User: The target is a DUF6429 family protein from a Streptococcus species, possibly just one domain, and the binder is an antibody Fv.

Target: MVKRSAEQAQLDLTLALMYLNRFRERLPKSWGDVKAPYQSWKDYDFDVINQLDEDALIYQSSHRAKYITLTEDGIARAKAILSELEIEDFDF

Starting binder: VH: QVQLQESGGDLVKPGGSLRLSCAASGFTFSNYVMNWVRQAPGKGLEWLSSIYTFSDDTNYADSVKGRFTISRDNAKNSLYLQMNSLRAEDTAVYYCARRGFDAETNRITAYWGQGTLVTVSS VL: QSALTQPPSASGSPGQSVTISCTGTSSDVGSRFYVSWYQQHPGKAPKLMIYEVSKRASGVPDRFSGSKSGNTASLTVSGLQAEDEADYFCSSRAAGGVRVFGGGTKLTVL

Modelled complex:
């Protein structure tokens, strides 16, 4: 197992936690099978959030938004981190 | 496979307008933040603008704010840059771009189009 | 003048190592994780080589490495090969959420 720095771990663990705490707005069924993106509350170090944004793993609509949005790639990365740590996702 | 292809670059006079397009394929376009970046001949890269997926939020570099407008049409998988009040210093190759995660390597990568040339001269 | 300062050129012989610097401020390069490096061959779009200061992008060989100290980031290319001859640009997120690039360094393989 490759040792990662505390700073790299902070990025990885924050993203994984954002994924575990994800939520999704319910959309009207009249819209068909359109799904809202997964989001997570923005309760983390701003430098970490901004770096995850730079890497396109999340995005923020503004610095004042209370939540971030997970991208498809952010979800895939988070799942890879959870698998590496042998952590199961919630059943939904 | 992810593909981005810019078009619409042309020769225009100062004060003119031009609209660039970026055709996207190989990914769910509506799920990604998209970017415009330019490069003046023989010079470095300059980020211009980003557009987000579910909000009207856009960001612009100070050099283009008020003159350029980024937009997208998710039904057509297309990104646009409307350029008004063009100046000689806007002469550049214009790229559309995004980053992404490669699950096979567990690393970030970037996707760029080939660029389209805009020349602003008298 | 670019927002980030790079030497305009650098050179080395095959098999040698070359280091390219990128100097900014405490609000961009000096922030914790924002530095990226791009390689660009003539007529081609840039290729992401390094992100988050020191992480190699997908498909980038181990001979490319990144680091920083204070407000200066460094790209080191070891085991220099002919195909490494290219322009190299650093970038960083800056204050206010904008992104900035260096002016570029032309790397020549002698």
């Amino acid at each position: 197992m490759v040792k990662r720095s505390a700073e790299q771990a902070q990025l990885d663990l924050t993203l994984a936690l954002m994924y575990l705490n994800r939520f999704r707005e319910r959309l009207p069924k009249s819209w068909g099978d359109v799904k809202a993106p997964y989001q997570s509350w923005k309760d983390y170090d701003f430098d970490v959030i901004n770096q995850l944004d730079e890497d396109a793993l999340i995005y923020q609509s503004s610095h004042r938004a209370k939540y971030i949005t997970l991208t498809e790639d952010g979800i895939a990365r988070a799942k890879a981190i959870l698998s590496e740590l042998e952590i199961e996702d919630f059943d939904f | 496979q992810v593909q981005l292809q810019e078009s619409g670059g042309d020769l225009v006079k100062p004060g003119g307008s031009l609209r660039l397009s970026c055709a996207a394929s190989g990914f769910t376009f509506s799920n990604y933040v998209m970017n415009w970046v330019r490069q003046a001949p023989g010079k470095g890269l300059e980020w211009l603008s980003s557009i987000y997926t579910f909000s009207d939020d856009t960001n612009y570099a100070d050099s283009v704010k008020g003159r350029f407008t980024i937009s997208r049409d998710n039904a057509k998988n297309s990104l646009y840059l409307q350029m008004n009040s063009l100046r000689a210093e806007d002469t550049a190759v214009y790229y559309c771009a995004r980053r992404g995660f490669d699950a096979e390597t567990n690393r970030i990568t970037a996707y760029w189009g080939q660029g389209t040339l805009v020349t602003v001269s008298s | 003048q670019s927002a980030l300062t790079q030497p305009p050129s650098a050179s080395g012989s095959p098999g040698q190592s070359v280091t390219i610097s990128c100097t900014g401020t405490s609000s961009d390069v000096g922030s914790r994780f924002y530095v990226s490096w791009y390689q660009q061959h003539p007529g081609k779009a840039p290729k992401l080589m390094i992100y988050e200061v020191s992480k190699r992008a997908s498909g980038v060989p181990d001979r490319f490495s990144g680091s920083k100290s204070g407000n200066t980031a460094s790209l080191t290319v070891s085991g220099l090969q002919a195909e490494d001859e290219a322009d190299y640009f650093c970038s960083s997120r800056a204050a206010g959420g904008v992104r900035v690039f260096g002016g570029g360094t032309k790397l020549t393989v002698l």

Where is the site?

Reply: It spans acid-rich helices, including D53, E54, D55 and D73, and loop residues such as Y59. Binder residues are marked HC (heavy chain) or LC (light chain), unmarked ones are the target's, and numbering is sequential along each chain. All structures and binding effects here are computed predictions, not measurements. Each candidate is compared with the template, the best design so far.

User: Is HC F101Y a predicted downgrade from the starting design?

Reply: No, an upgrade, and it becomes the template. Both rings in this CDR-H3 position lie against D73, A76 and R77, with a backbone hydrogen bond to D73. The hydroxyl may suit these charged surroundings, but no new contact explains the gain.

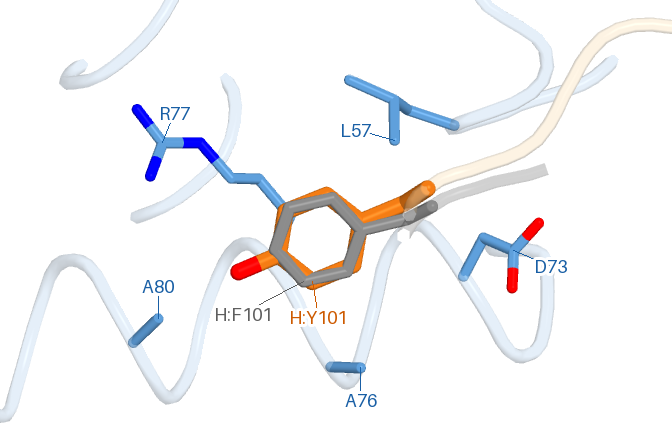
HC F101Y near D73, A76 and R77, with the old side chain gray, the new one orange and target residues blue. Throughout, dashed lines are the polar contacts of just the one model drawn; the text follows the consensus of the predictions, so the two can differ.

User: Tighter or looser predicted binding after HC Y52L?

Reply: Neither, really, so the template stays. In CDR-H2, tyrosine touches Q60, whereas leucine meets Y59 and S61, apparently an even trade.

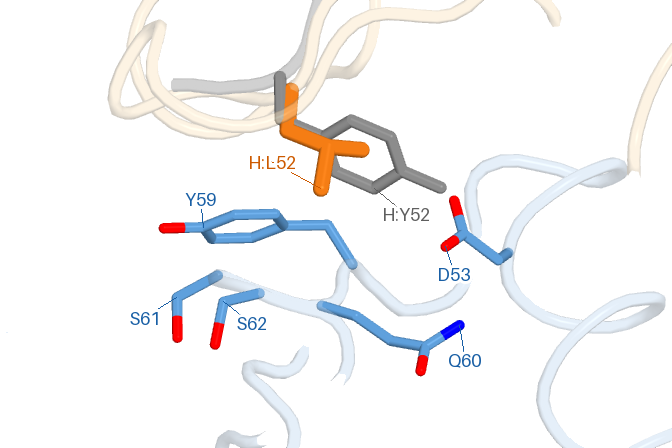
HC Y52L with Y59, Q60 and S61.

User: Does LC R99L make this a better binder in the predictions?

Reply: No, a far worse one. The CDR-L3 arginine forms a salt bridge with E54, which leucine hardly reaches. LC F33 also loses E7, L11 and V48, although LC Y34 picks up L11 and Q51. The charge pair probably helps position the light chain.

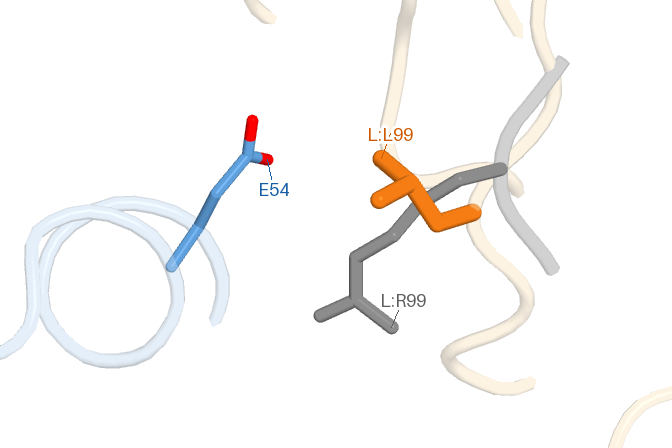
LC R99L beside E54.

User: In the model, does HC Y101D tighten or loosen the complex?

Reply: It loosens it greatly, leaving no reliable placement of the binder. Aspartate removes the ring covering D73, A76 and R77, and would probably put negative charge near D73.

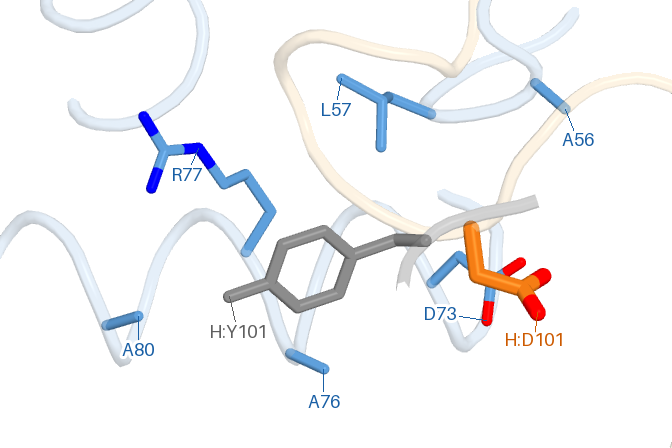
HC Y101D laid onto the earlier pose, with D73, A76 and R77.

User: Should HC N31F/Y101L be considered a predicted downgrade?

Reply: Yes, a large one. In CDR-H1, HC N31 rests against Y59, while phenylalanine only grazes Y59 and T71. HC L101 keeps its contact and backbone bond with D73 but loses A76 and R77. Light-chain contacts with D47 and D55 also go. Either change could be responsible.

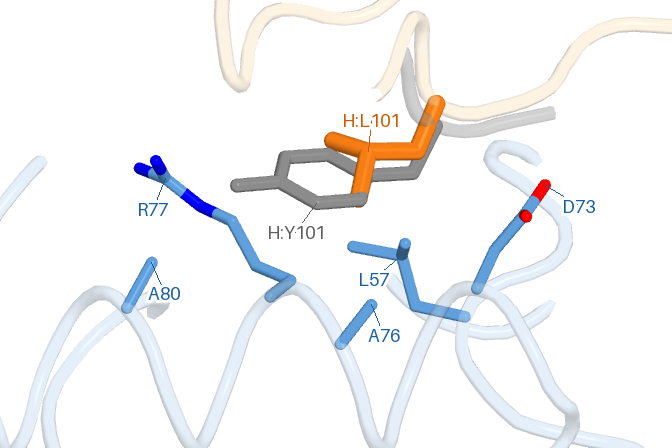
HC Y101L with D73, A76 and R77.

User: With HC Y32N/LC E52M, is binding expected to be tighter or looser?

Reply: Much looser. HC Y32 touches A56 and T71 and hydrogen-bonds to D73, while asparagine holds no lasting contact. In CDR-L2, methionine removes a likely repulsion from D55, keeps L11 and Q51, and reaches E7 and Q8. However, LC S54 loses its hydrogen bond to Q8, and LC Y34 leaves D47. The two changes' effects cannot be separated.

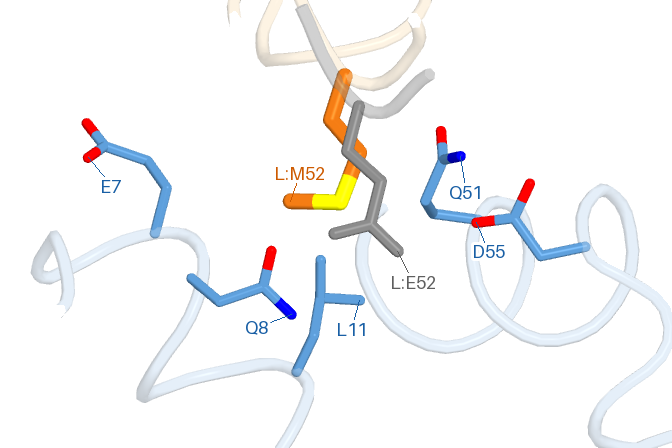
LC E52M among E7, Q8, L11, Q51 and D55.

User: Does HC Y32Q/G100N improve modelled binding?

Reply: No, it is far worse, with no dependable pose. The tyrosine that bonds to D73 is gone, as is a CDR-H3 glycine that skims D55, A56 and D73. Asparagine might crowd that spot or strain the loop, but neither change is isolated.

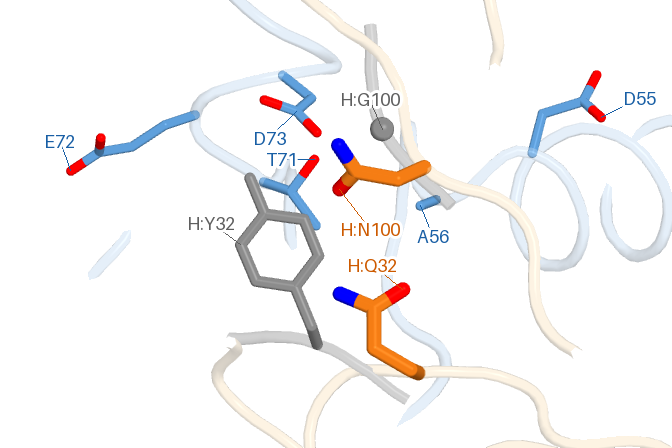
HC Y32Q/G100N with D55, A56, T71 and D73.

User: Does HC V33Y tighten or loosen the modelled complex?

Reply: It tightens it, and this candidate becomes the template. Valine in CDR-H1 scarcely reaches D53 and Y59. Tyrosine lies against A56 and hydrogen-bonds to the backbone of E54, so its length and polar tip seem to bridge a gap.

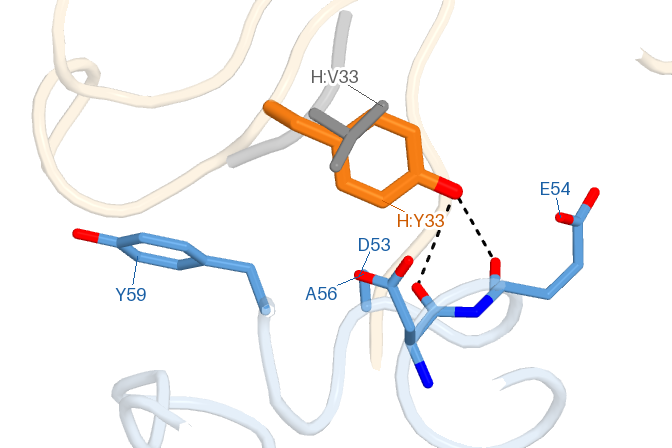
HC V33Y with D53, E54, A56 and Y59.

User: Is HC Y32N/S55N predicted to be a step down?

Reply: No, a step up, and both changes join the template. HC N32 gives up the tyrosine's T71 contact and D73 hydrogen bond. HC N55, in CDR-H2, just brushes Y59, where serine has no stable contact.

The benefit may be indirect: HC Y33 gains Y59 and takes over a hydrogen bond to D53 from HC Y52, which now meets T69. Neither change earns the credit alone. HC Y32N also appears in an earlier, much poorer candidate, so its partner change or the template probably matters.

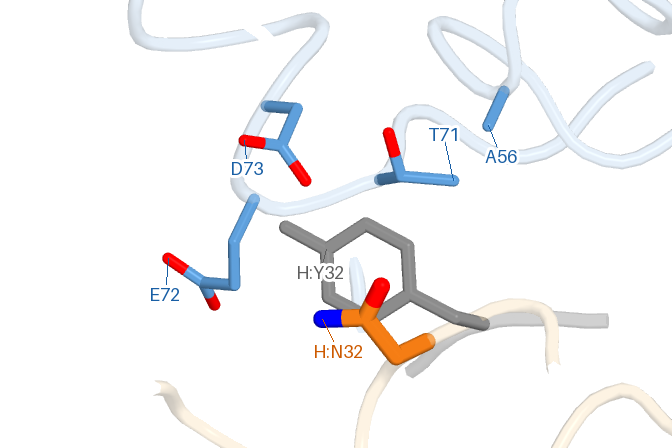
HC Y32N with A56, T71, E72 and D73.

User: Tighter or looser in the model after HC Y101N?

Reply: Far looser, and the binder finds no convincing position. The template's ring spans D73, A76 and R77. Asparagine is neutral yet fares like aspartate, suggesting that losing the ring matters even without added charge.

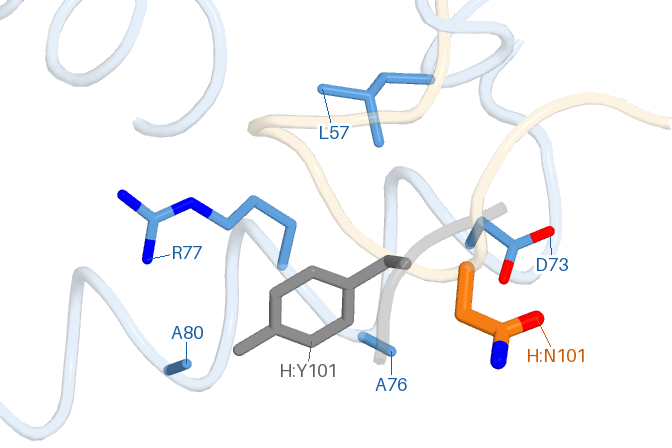
HC Y101N laid onto the earlier pose, near D73, A76 and R77.

User: Does LC Y34T make a better predicted binder?

Reply: No, it's about the same and is not kept. The CDR-L1 tyrosine hydrogen-bonds to D47 and N50, while threonine merely grazes Q51. LC R32 also loses its salt bridge with E7. The contacts don't explain why this costs so little.

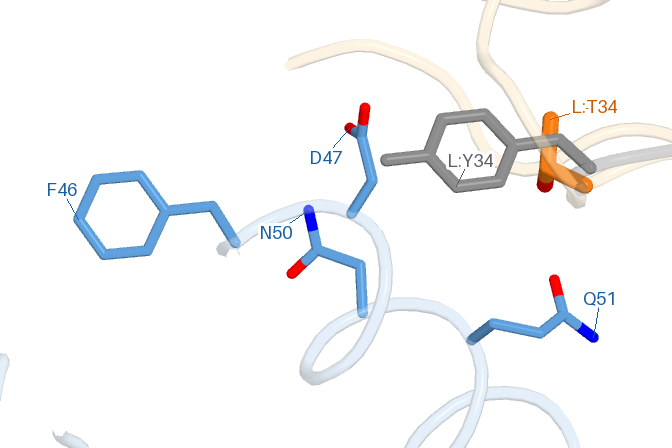
LC Y34T with D47, N50 and Q51.

User: Does HC T28R tighten or loosen the computed complex?

Reply: Neither, so the template stands. Both CDR-H1 residues touch E72, and arginine adds a salt bridge, while HC N31 gains T71 and a hydrogen bond to the backbone of L70. Competition from water may limit the charge pair's value.

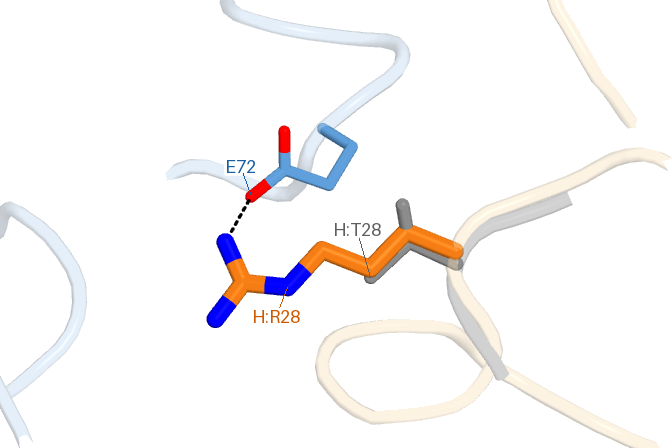
HC T28R beside E72.

User: Would HC R99F/LC F33G count as a predicted downgrade?

Reply: Yes. In CDR-H3, phenylalanine cannot replace arginine's salt bridge with D55. In CDR-L1, glycine removes a ring nestled among E7, L11, D47, V48 and Q51. HC N31 gains contacts from L70 to E72, but LC R32 loses its salt bridge with D45. Either change, or both, could account for the decline.

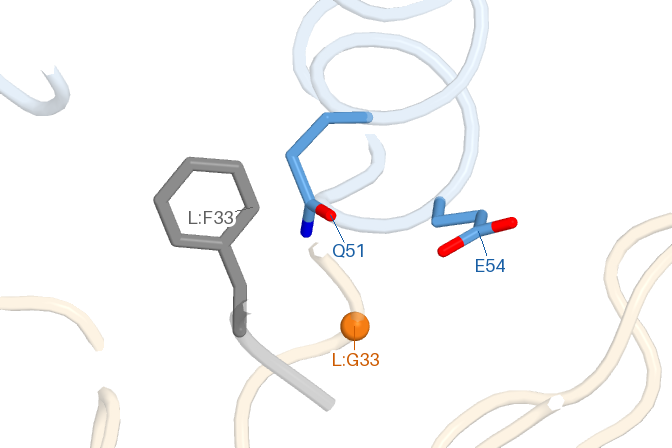
LC F33G with Q51 and E54, the old binder laid onto the new pose.

User: Is tighter or looser binding expected from LC K55N?

Reply: Neither, really, and the lysine stays. In CDR-L2 it sits near the like-charged R77, while asparagine hydrogen-bonds to Q8. That sounds favorable, but a flexible lysine may feel little repulsion to begin with.

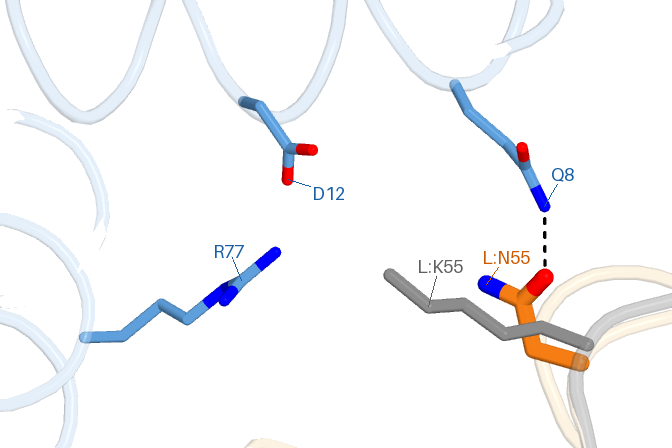
LC K55N with Q8, D12 and R77.

User: Does HC Y33H make this a better binder in the model?

Reply: No, it's much the same, so tyrosine stays. Histidine keeps the contacts with D53, A56 and Y59, and trades the hydrogen bond to D53 for one to the backbone of I58. Either polar ring seems to serve.

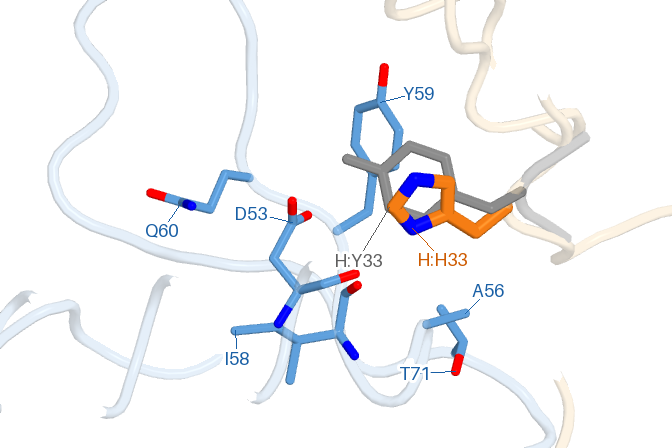
HC Y33H with D53, A56, I58 and Y59.

User: In the model, does LC R32K tighten or loosen the complex?

Reply: Neither; the template is unchanged. Lysine keeps this CDR-L1 position's hydrogen bond to Q10 but loses arginine's salt bridges with E7 and D45 and its contact with D47. Those appear dispensable, at least while the positive charge remains.

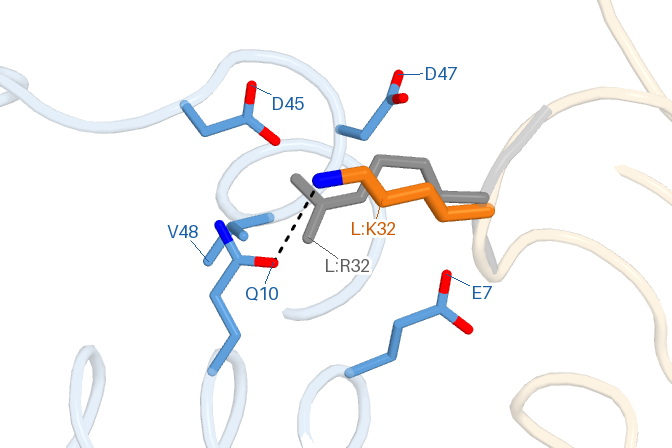
LC R32K with E7, Q10, D45 and D47.

User: Which design is best overall?

Reply: The one carrying HC Y32N/V33Y/S55N/F101Y. It is predicted to bind far better than the start, with moderate confidence in its interface.

Final binder: VH: QVQLQESGGDLVKPGGSLRLSCAASGFTFSNNYMNWVRQAPGKGLEWLSSIYTFNDDTNYADSVKGRFTISRDNAKNSLYLQMNSLRAEDTAVYYCARRGYDAETNRITAYWGQGTLVTVSS VL: QSALTQPPSASGSPGQSVTISCTGTSSDVGSRFYVSWYQQHPGKAPKLMIYEVSKRASGVPDRFSGSKSGNTASLTVSGLQAEDEADYFCSSRAAGGVRVFGGGTKLTVL

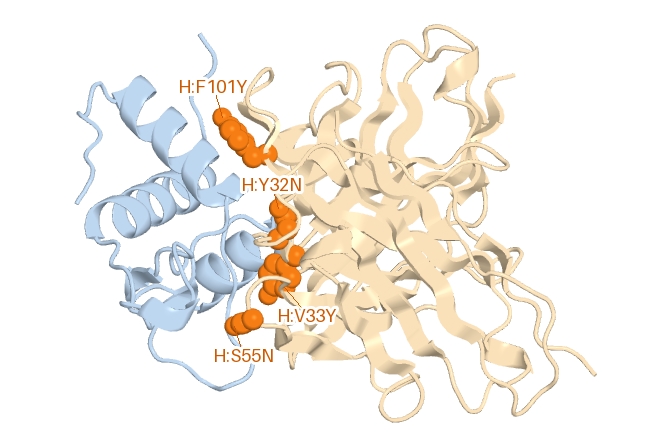
The whole final complex, with the target pale blue, the binder pale orange and side chains that differ from the start as orange spheres.

User: What does this target want from a binder?

Reply: The predictions favor an aromatic ring at HC 101 against D73, A76 and R77, preferably tyrosine, and a polar ring, tyrosine or histidine, at HC 33 against D53, A56 and Y59. They also favor arginine at LC 99, facing D53 and E54.

HC R99 at D55 and LC F33 near L11 and V48 look worth keeping, though they are only changed together. Likewise, HC N32 and HC N55 are supported only as a pair. HC 28, HC 52, LC 32, LC 34 and LC 55 tolerate the alternatives tried, and an extra salt bridge or hydrogen bond does not guarantee a gain.

Above all, the predictions favor avoiding small polar side chains at HC 101 and keeping LC 99's charge rather than trading it for a hydrophobic residue such as leucine.